Substitutions in a minibinder against a Chryseobacterium NUMOD4 domain-containing protein

Target sequence: MKLPTELDDEYINTVLSNLSLKDLPDEQWKLIEGFDNYAISSYGRVKSRERLVPLPNGGEQKILAKIMKPQVFRYFNKHLKAHFYNVRCNLSIEGKVYGKSTARLVYYHFVEKFDVDDLSFRISFKDENRFNVHFSNLEKVTTVALRNNVLNKGRGKKGNYQQAVHQYKVNGDFVASYENIYAASKILKINHTHILAVVNKKKNYRRNIPMVSKRLYTN

Starting binder sequence: MIRIYAEITKKKIAVFFLERGDDVYELFEMLGFDSDEEVLEMISNMQETVNGLNDEEVDQFIEEMQNGF

Modelled complex:
């Protein structure tokens, strides 16, 4: 895995970049629920399992096990003016690819099962290093989320004043959600016009991306 | 109406965007990819997802992609 030099991290270099099938010290493996051809380790490595596939002529071909290369996603939080990172992986089933959060997979299989569709919480990192997806470093934190009308679908013509407002730490960790700008203003004791200015900048993207070499899209 | 696309920098960082009408939203960046095919596959998966969404669901999709859910 080739990452920018600013991402020179010990966990990346010693764990996530290790594509050898040899187990790391005390490494445990579990099948990923719903993806029988894949396993997740206690360190956050992902293995495509050994299997037999039929050949067109009636024989079988042995597909060898391999450690999957992890992906690193980077996010810019315009409210905090900071980047944060998530380690992810791609799992394939019946020709379709599913992107998964590695930290959520590790937590689910090695710490505590949860409803995968429940987004009222997130996985946090005890040492605040988002590359360290070892199960002992992971904890579940419940977000202070003000449920707006997402589940109701009857929210109607909500504008900038009705949009949910999300608060993040400098390292990108989520802190709280507020139902709207007025709720955030009341709790944070910040004038709502200052909050509105930040929200509006998110709507009107103007970031200059230096050194763009090409644009890709599908037809 | 909704278009997913990516811009790749000379440092091999893929920045993903959602375009809706005149509005453009930056979603996330992907690092450490080996080829343009990885980026195109990500675009295709996201495009399939948004093609079935109404405006409110697209707003939620944007929020989730921007916050790492």
């Amino acid at each position: 895995m080739k990452l920018p030099t600013e991402l020179d991290d010990e966990y990346i270099n010693t764990v996530l970049s290790n594509l050898s099938l040899k187990d790391l010290p005390d490494e445990q493996w579990k099948l990923i629920e719903g993806f029988d051809n894949y396993a997740i380790s206690s360190y956050g490595r992902v293995k495509s399992r050994e299997r037999l596939v039929p050949l067109p002529n009636g024989g079988e071909q042995k597909i060898l096990a391999k450690i999957m290369k992890p992906q690193v996603f980077r996010y810019f939080n315009k409210h905090l003016k900071a980047h944060f990172y998530n380690v992810r992986c791609n799992l394939s089933i019946e020709g379709k690819v599913y992107g998964k959060s590695t930290a959520r997979l590790v937590y689910y299989h090695f710490v505590e099962k949860f409803d995968v569709d429940d987004l009222s919480f997130r996985i946090s990192f005890k040492d605040e290093n988002r590359f360290n997806v070892h199960f002992s470093n992971l904890e579940k934190v419940t977000t202070v989320a003000l449920r707006n009308n997402v589940l109701n679908k009857g929210r109607g013509k909500k504008g900038n004043y009705q949009q949910a407002v999300h608060q993040y730490k400098v390292n990108g960790d989520f802190v709280a959600s507020y139902e709207n700008i007025y709720a955030a203003s009341k709790i944070l004791k910040i004038n709502h016009t200052h909050i509105l200015a930040v929200v509006n900048k998110k709507k009107n993207y103007r970031r200059n991306i230096p050194m763009v070499s090409k644009r890709l899209y599908t037809n | 109406m909704i278009r997913i696309y990516a811009e790749i920098t000379k440092k091999k960082i893929a920045v993903f965007f959602l375009e809706r009408g005149d509005d453009v939203y930056e979603l996330f960046e992907m690092l450490g990819f080996d080829s343009d095919e990885e980026v195109l596959e990500m675009i295709s998966n996201m495009q399939e997802t948004v093609n079935g969404l109404n405006d409110e669901e697209v707003d939620q999709f944007i929020e989730e992609m921007q916050n790492g859910f």

All structures and binding changes described here are computational predictions, not measurements.

Round 1. The binder receives V24I, E29Q and E56D. Strand residue V24 rests on target Y205, E29 pairs backbones with target R74 and forms salt bridges to R74 and R207, and helical E56 has no stable partner. Adding these substitutions should make binding much weaker. No reliable pose emerges. Losing the charge at 29 is a plausible cause, though not isolated.

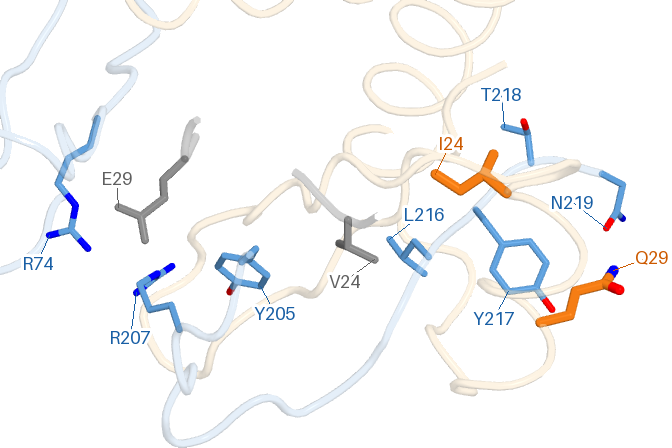
E29Q and V24I, overlaid on the earlier pose near target R74, Y205 and R207, with old side chains gray, new ones orange and target residues blue. Dashes in these pictures mark polar contacts in a single prediction; a bond that most other predictions lack is treated as absent in the text.

Round 2. I13N, F17S, E38F and M65A are combined. Strand residue F17 lies against target I209, while I13, E38 and M65 only graze target R74, K69 and Y75, respectively. The set is predicted to weaken the interaction greatly. The complex cannot be modelled with confidence; stripping several hydrophobic side chains may unsettle the binder's fold.

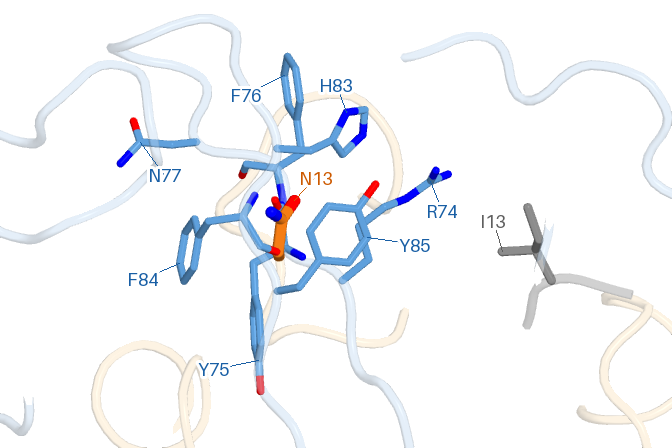
I13N, overlaid on the earlier pose near target R74 and Y85.

Round 3. F17K, M42I and N67E alter the contact with target I209, first-helix packing on target F73, and a second-helix residue skimming target Y75. The combination is a predicted gain for binding and becomes the incumbent. K17 scarcely reaches I209, I42 retains F73, and E67 gains a salt bridge and backbone hydrogen bond to target R122. That charge pairing may explain the improvement, although the substitutions are not separated.

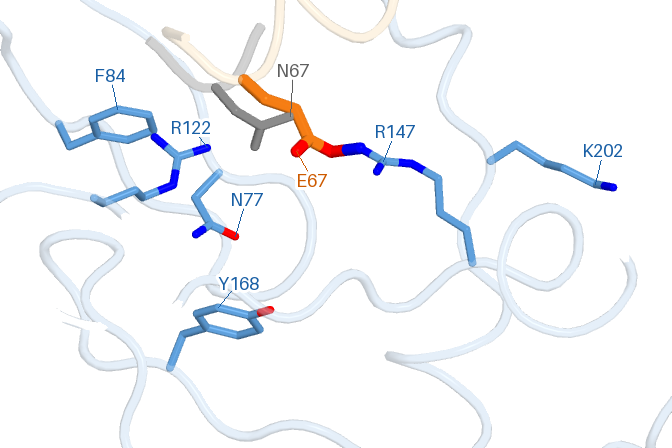
N67E with target R122 and R147.

Round 4. E29Y alone replaces the third-strand glutamate that pairs with target R74 through both backbone and charge. Predicted binding goes down sharply, and no credible pose remains. Tyrosine is bulky and neutral, so this result and round 1 suggest that the arginine-lined site needs an acid.

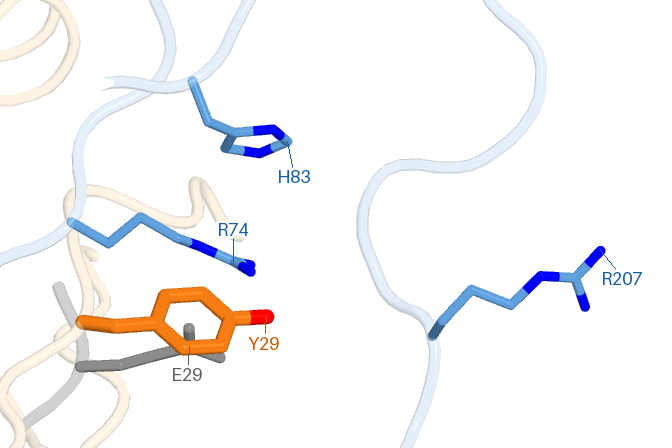
E29Y with target R74, H83 and R207.

Round 5. The substitutions are A6G, T9L, E41D and N45V. In the first strand, A6 pairs backbones with target L216 and T9 brushes target I209 and M211–S213. In the first helix, E41 hydrogen-bonds to target N90 and lies on V97, which N45 grazes. The computed effect on binding is unfavorable. G6 keeps its pairing, L9 meets target P210 and V212, and V45 meets V97. However, the shorter D41 hardly reaches N90, and binder K10 loses its backbone bond to target M211. These losses may outweigh the added packing.

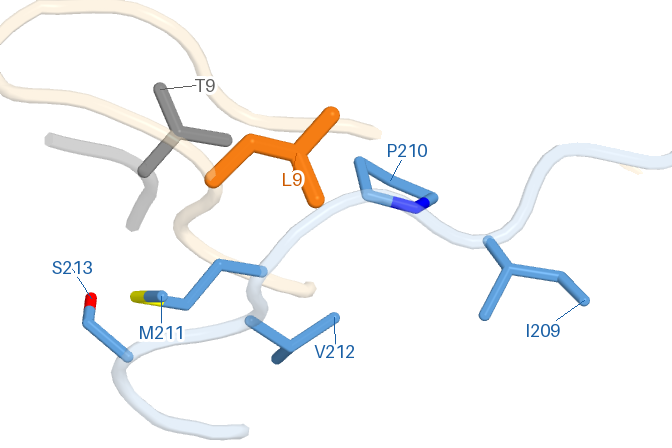
T9L with target P210, M211 and V212.

Round 6. D34T, D59E and Q66R are introduced. Loop residue D34 forms a salt bridge with target K69; in the second helix, D59 has no persistent contact and Q66 skims target Y75, F76 and K78. Adding them should make binding weaker. R66 hydrogen-bonds to Y75, but T34 gives up the salt bridge, and binder E67 and G68 lose backbone bonds to target R122 and N86. The lost polar contacts probably contribute.

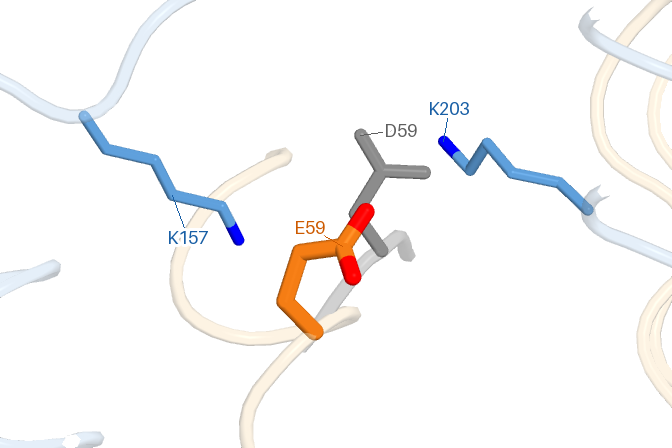
D59E with target K157 and K203.

Round 7. R3V changes a first-strand arginine lying against target Y217. This substitution is expected to weaken the interaction severely. V3 finds no lasting partner, the binder shifts, Y5 leaves target R215 and Y217, and A6 unpairs from target L216. The long arginine apparently helps hold this end of the strand in place.

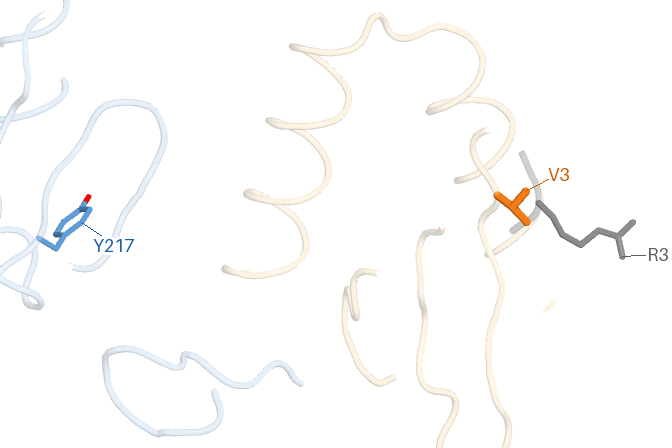
R3V with target Y217.

Round 8. M30F replaces a third-strand methionine resting on target F73. It is a predicted gain for binding and joins the incumbent. F30 covers target Q71 as well as F73, probably because a broad, rigid ring suits this strand surface. Elsewhere, binder E64 gains packing on target L119 and F69 a backbone bond to target R88, while L31 leaves target R74.

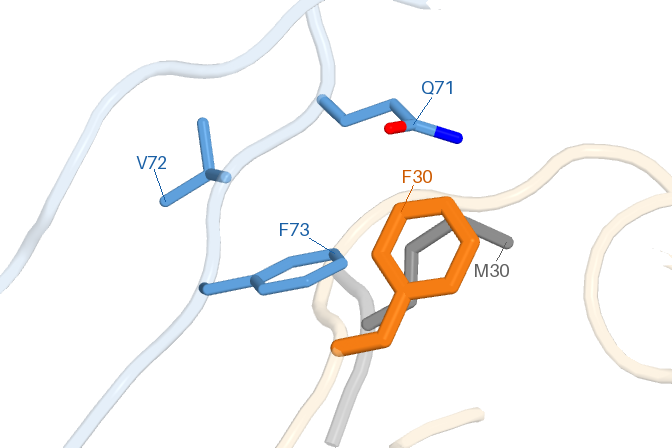
M30F with target Q71, V72 and F73.

Round 9. K17M, I42N and D59E are tested together. K17 has no stable partner, I42 lies on target F73, and D59 now contacts target Y161 and hydrogen-bonds to Y182 and H192. Predicted binding falls steeply. Without a trustworthy pose, the contacts cannot identify the cause.

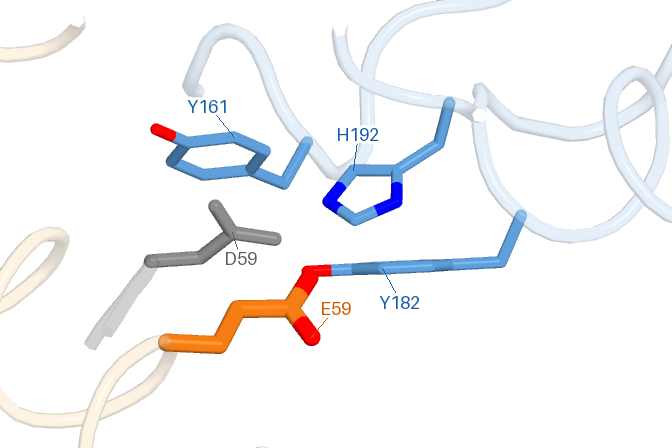
D59E, overlaid on the earlier pose near target Y161, Y182 and H192.

Round 10. K12G, L40I and D59E change a second-strand lysine with no regular contact, a first-helix leucine on target L216, and the same aspartate. The computed effect on binding is essentially null, and the incumbent stays. I40 only brushes target L216 and T218, while G12 and E59 make no sustained contact. The D59 hydrogen bonds therefore seem dispensable, and their loss alone is unlikely to explain round 9.

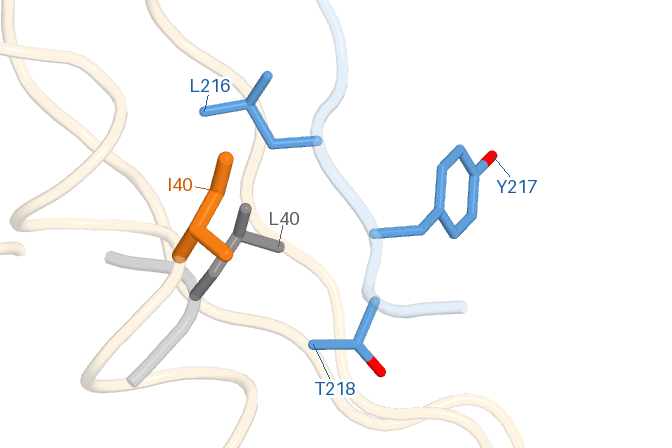
L40I with target L216 and T218.

Round 11. The binder receives Y5V, E7A, D34F and I62H. Y5 lies on target R215 and Y217, E7 touches target V212 and forms a salt bridge with R215, D34 pairs with target K69, and I62 has no consistent contact. Adding these should make binding far weaker. No dependable pose is found, plausibly because aromatic packing and charge pairing are removed together.

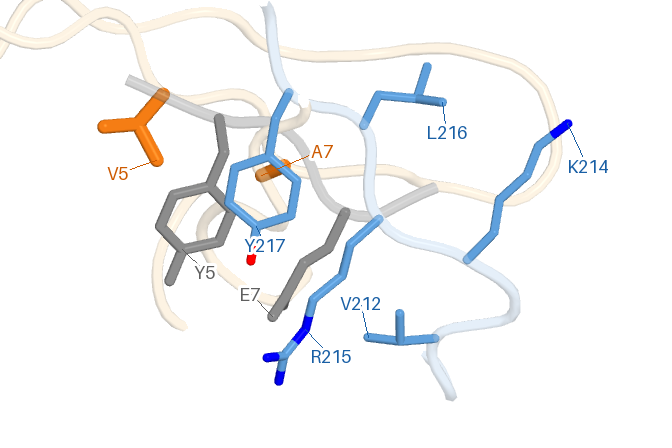
E7A and Y5V, overlaid on the earlier pose near target V212, R215 and Y217.

Round 12. D23G, E26D, L31F and L40Q are combined. In the third strand, D23 grazes target T193 and H194, E26 grazes target R207, and L31 contacts target P4 and L7 while pairing backbones with V72. L40 rests on target L216. The set is predicted to weaken the interaction markedly. F31 keeps its predecessor's contacts and adds R74, but G23, D26 and Q40 have no stable partners. The binder shifts and A6 unpairs from L216, perhaps because polar Q40 no longer supports that hydrophobic patch.

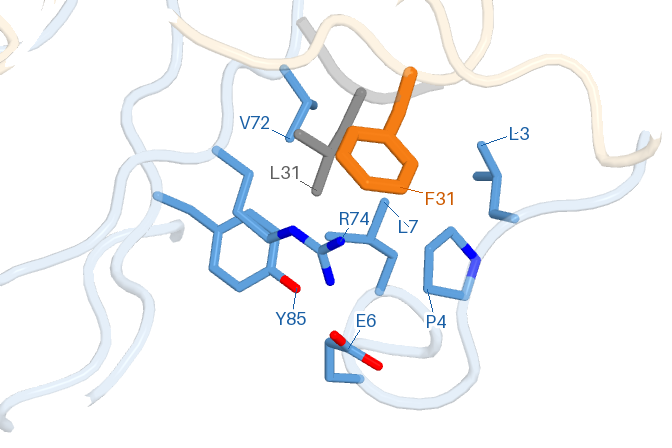
L31F with target P4, L7, V72 and R74.

Round 13. The substitutions are K12G, K17M, I42N and F69L. Neither lysine holds a target contact, I42 lies on target F73, and terminal F69 touches target L119 and R122 with a backbone bond to R88. The combination is a predicted gain for binding and becomes the incumbent. G12 remains unengaged and L69 keeps only R122, but M17 settles against target R206 and I209, and N42 hydrogen-bonds to target Q71 and N90. These new contacts may help, yet both substitutions also appear in round 9, so any benefit seems to depend on context.

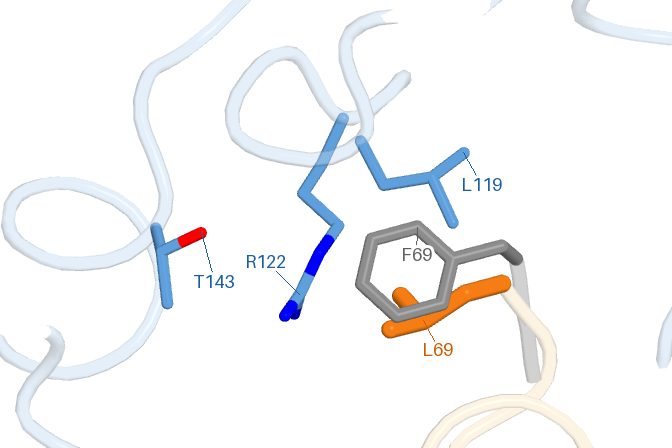
F69L with target L119 and R122.

Round 14. L27Q, F30D, E41M and Q66S are introduced. L27 and Q66 skim target Y75, F30 covers target Q71 and F73, and E41 engages target N90 and V97. Predicted binding drops heavily. Q27 hydrogen-bonds to the target R207 backbone and D30 to Q71, M41 touches N90 and V97, and S66 touches Y75. The binder nevertheless shifts, breaking its E38 and E67 salt bridges to target K69 and R122. A small acid probably suits F73 poorly, though it is not tested alone.

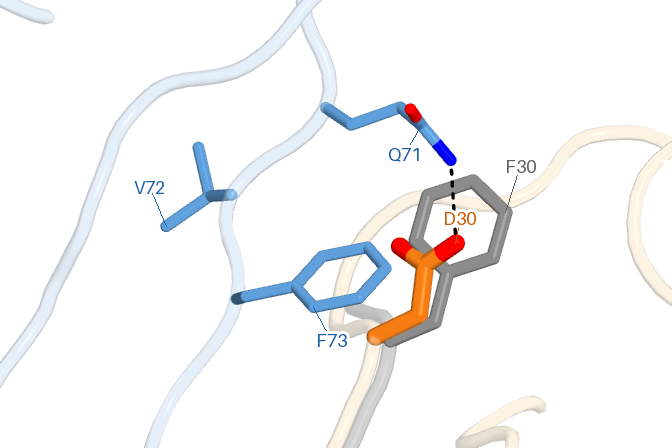
F30D with target Q71 and F73.

Round 15. F28L, V39G and M65R alter third-strand packing on target F73 and Y75, first-helix packing on target L216, and a glancing contact with Y75. The computed effect on binding is strongly unfavorable. The binder adopts a different pose, with L28 barely reaching the target, G39 disengaged, and R65 on F73 but close to target R88. Lost hydrophobic bulk and repulsion between the arginines may both contribute.

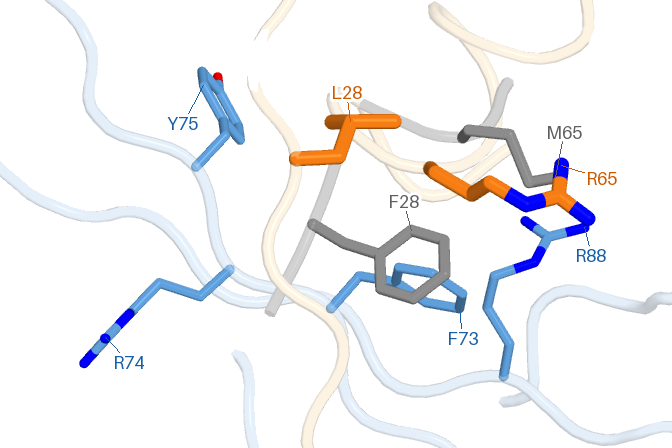
F28L and M65R near target F73, Y75 and R88, with the old binder overlaid on the new pose.

Round 16. I8V, I13E, L31M and D34Q are combined. I8 bonds to the backbone of target S213 and K214 and lies on L216, and I13 grazes target R74. L31 contacts target P4, V72, R74 and Y85, and D34 pairs with target K69. Adding these should make binding much weaker. M31 spreads onto target E6 and L7 and E13 brushes P4, but V8 and Q34 disengage, and Y5 and A6 lose their contacts as the binder shifts. Release of the first strand is a likely cause.

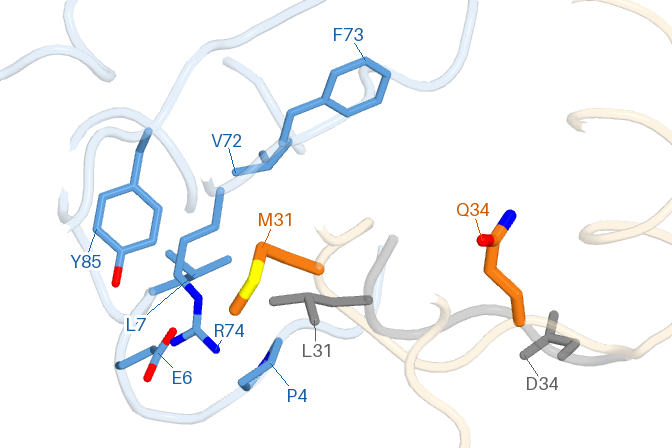
L31M and D34Q, with the old binder overlaid on the new pose and target P4, L7, V72 and R74 drawn.

The best design is the round 13 incumbent, which differs from the start by K12G, F17M, M30F, M42N, N67E and F69L. Its interface is modelled with confidence, and its predicted binding is far better than the starting binder's.

Final binder sequence: MIRIYAEITKKGIAVFMLERGDDVYELFEFLGFDSDEEVLENISNMQETVNGLNDEEVDQFIEEMQEGL

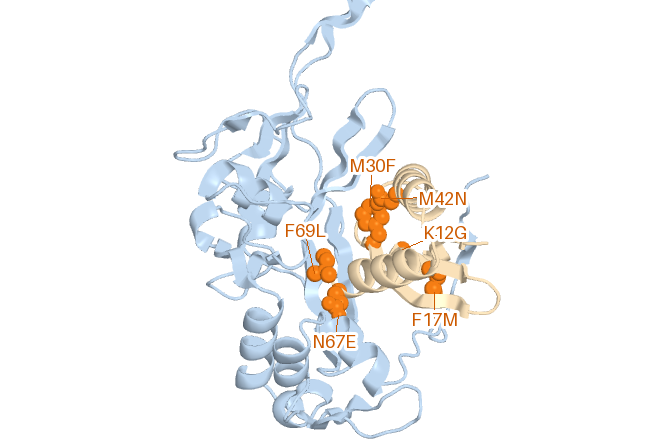
The final complex, with the target pale blue, the binder pale orange and the side chains changed from the start as orange spheres.

The predictions favor a binder that pairs backbones with two target segments: binder A6, I8 and K10 with target M211–L216, and binder E29 and L31 with target V72–R74. Single substitutions support a long arginine at 3, glutamate at 29 and phenylalanine at 30. Evidence from combined substitutions is less direct. It favors aromatics at 5 and 28, hydrophobic side chains at 8, 39 and 40 around target L216, and acids at 7, 34 and 67 facing target R215, K69 and R122. Methionine at 17 and asparagine at 42 suit the final context. The predictions argue against neutralizing those acids, stripping the hydrophobic cover from target F73 or L216, placing positive charge beside target R88, and trading strand pairing for extra side-chain contacts.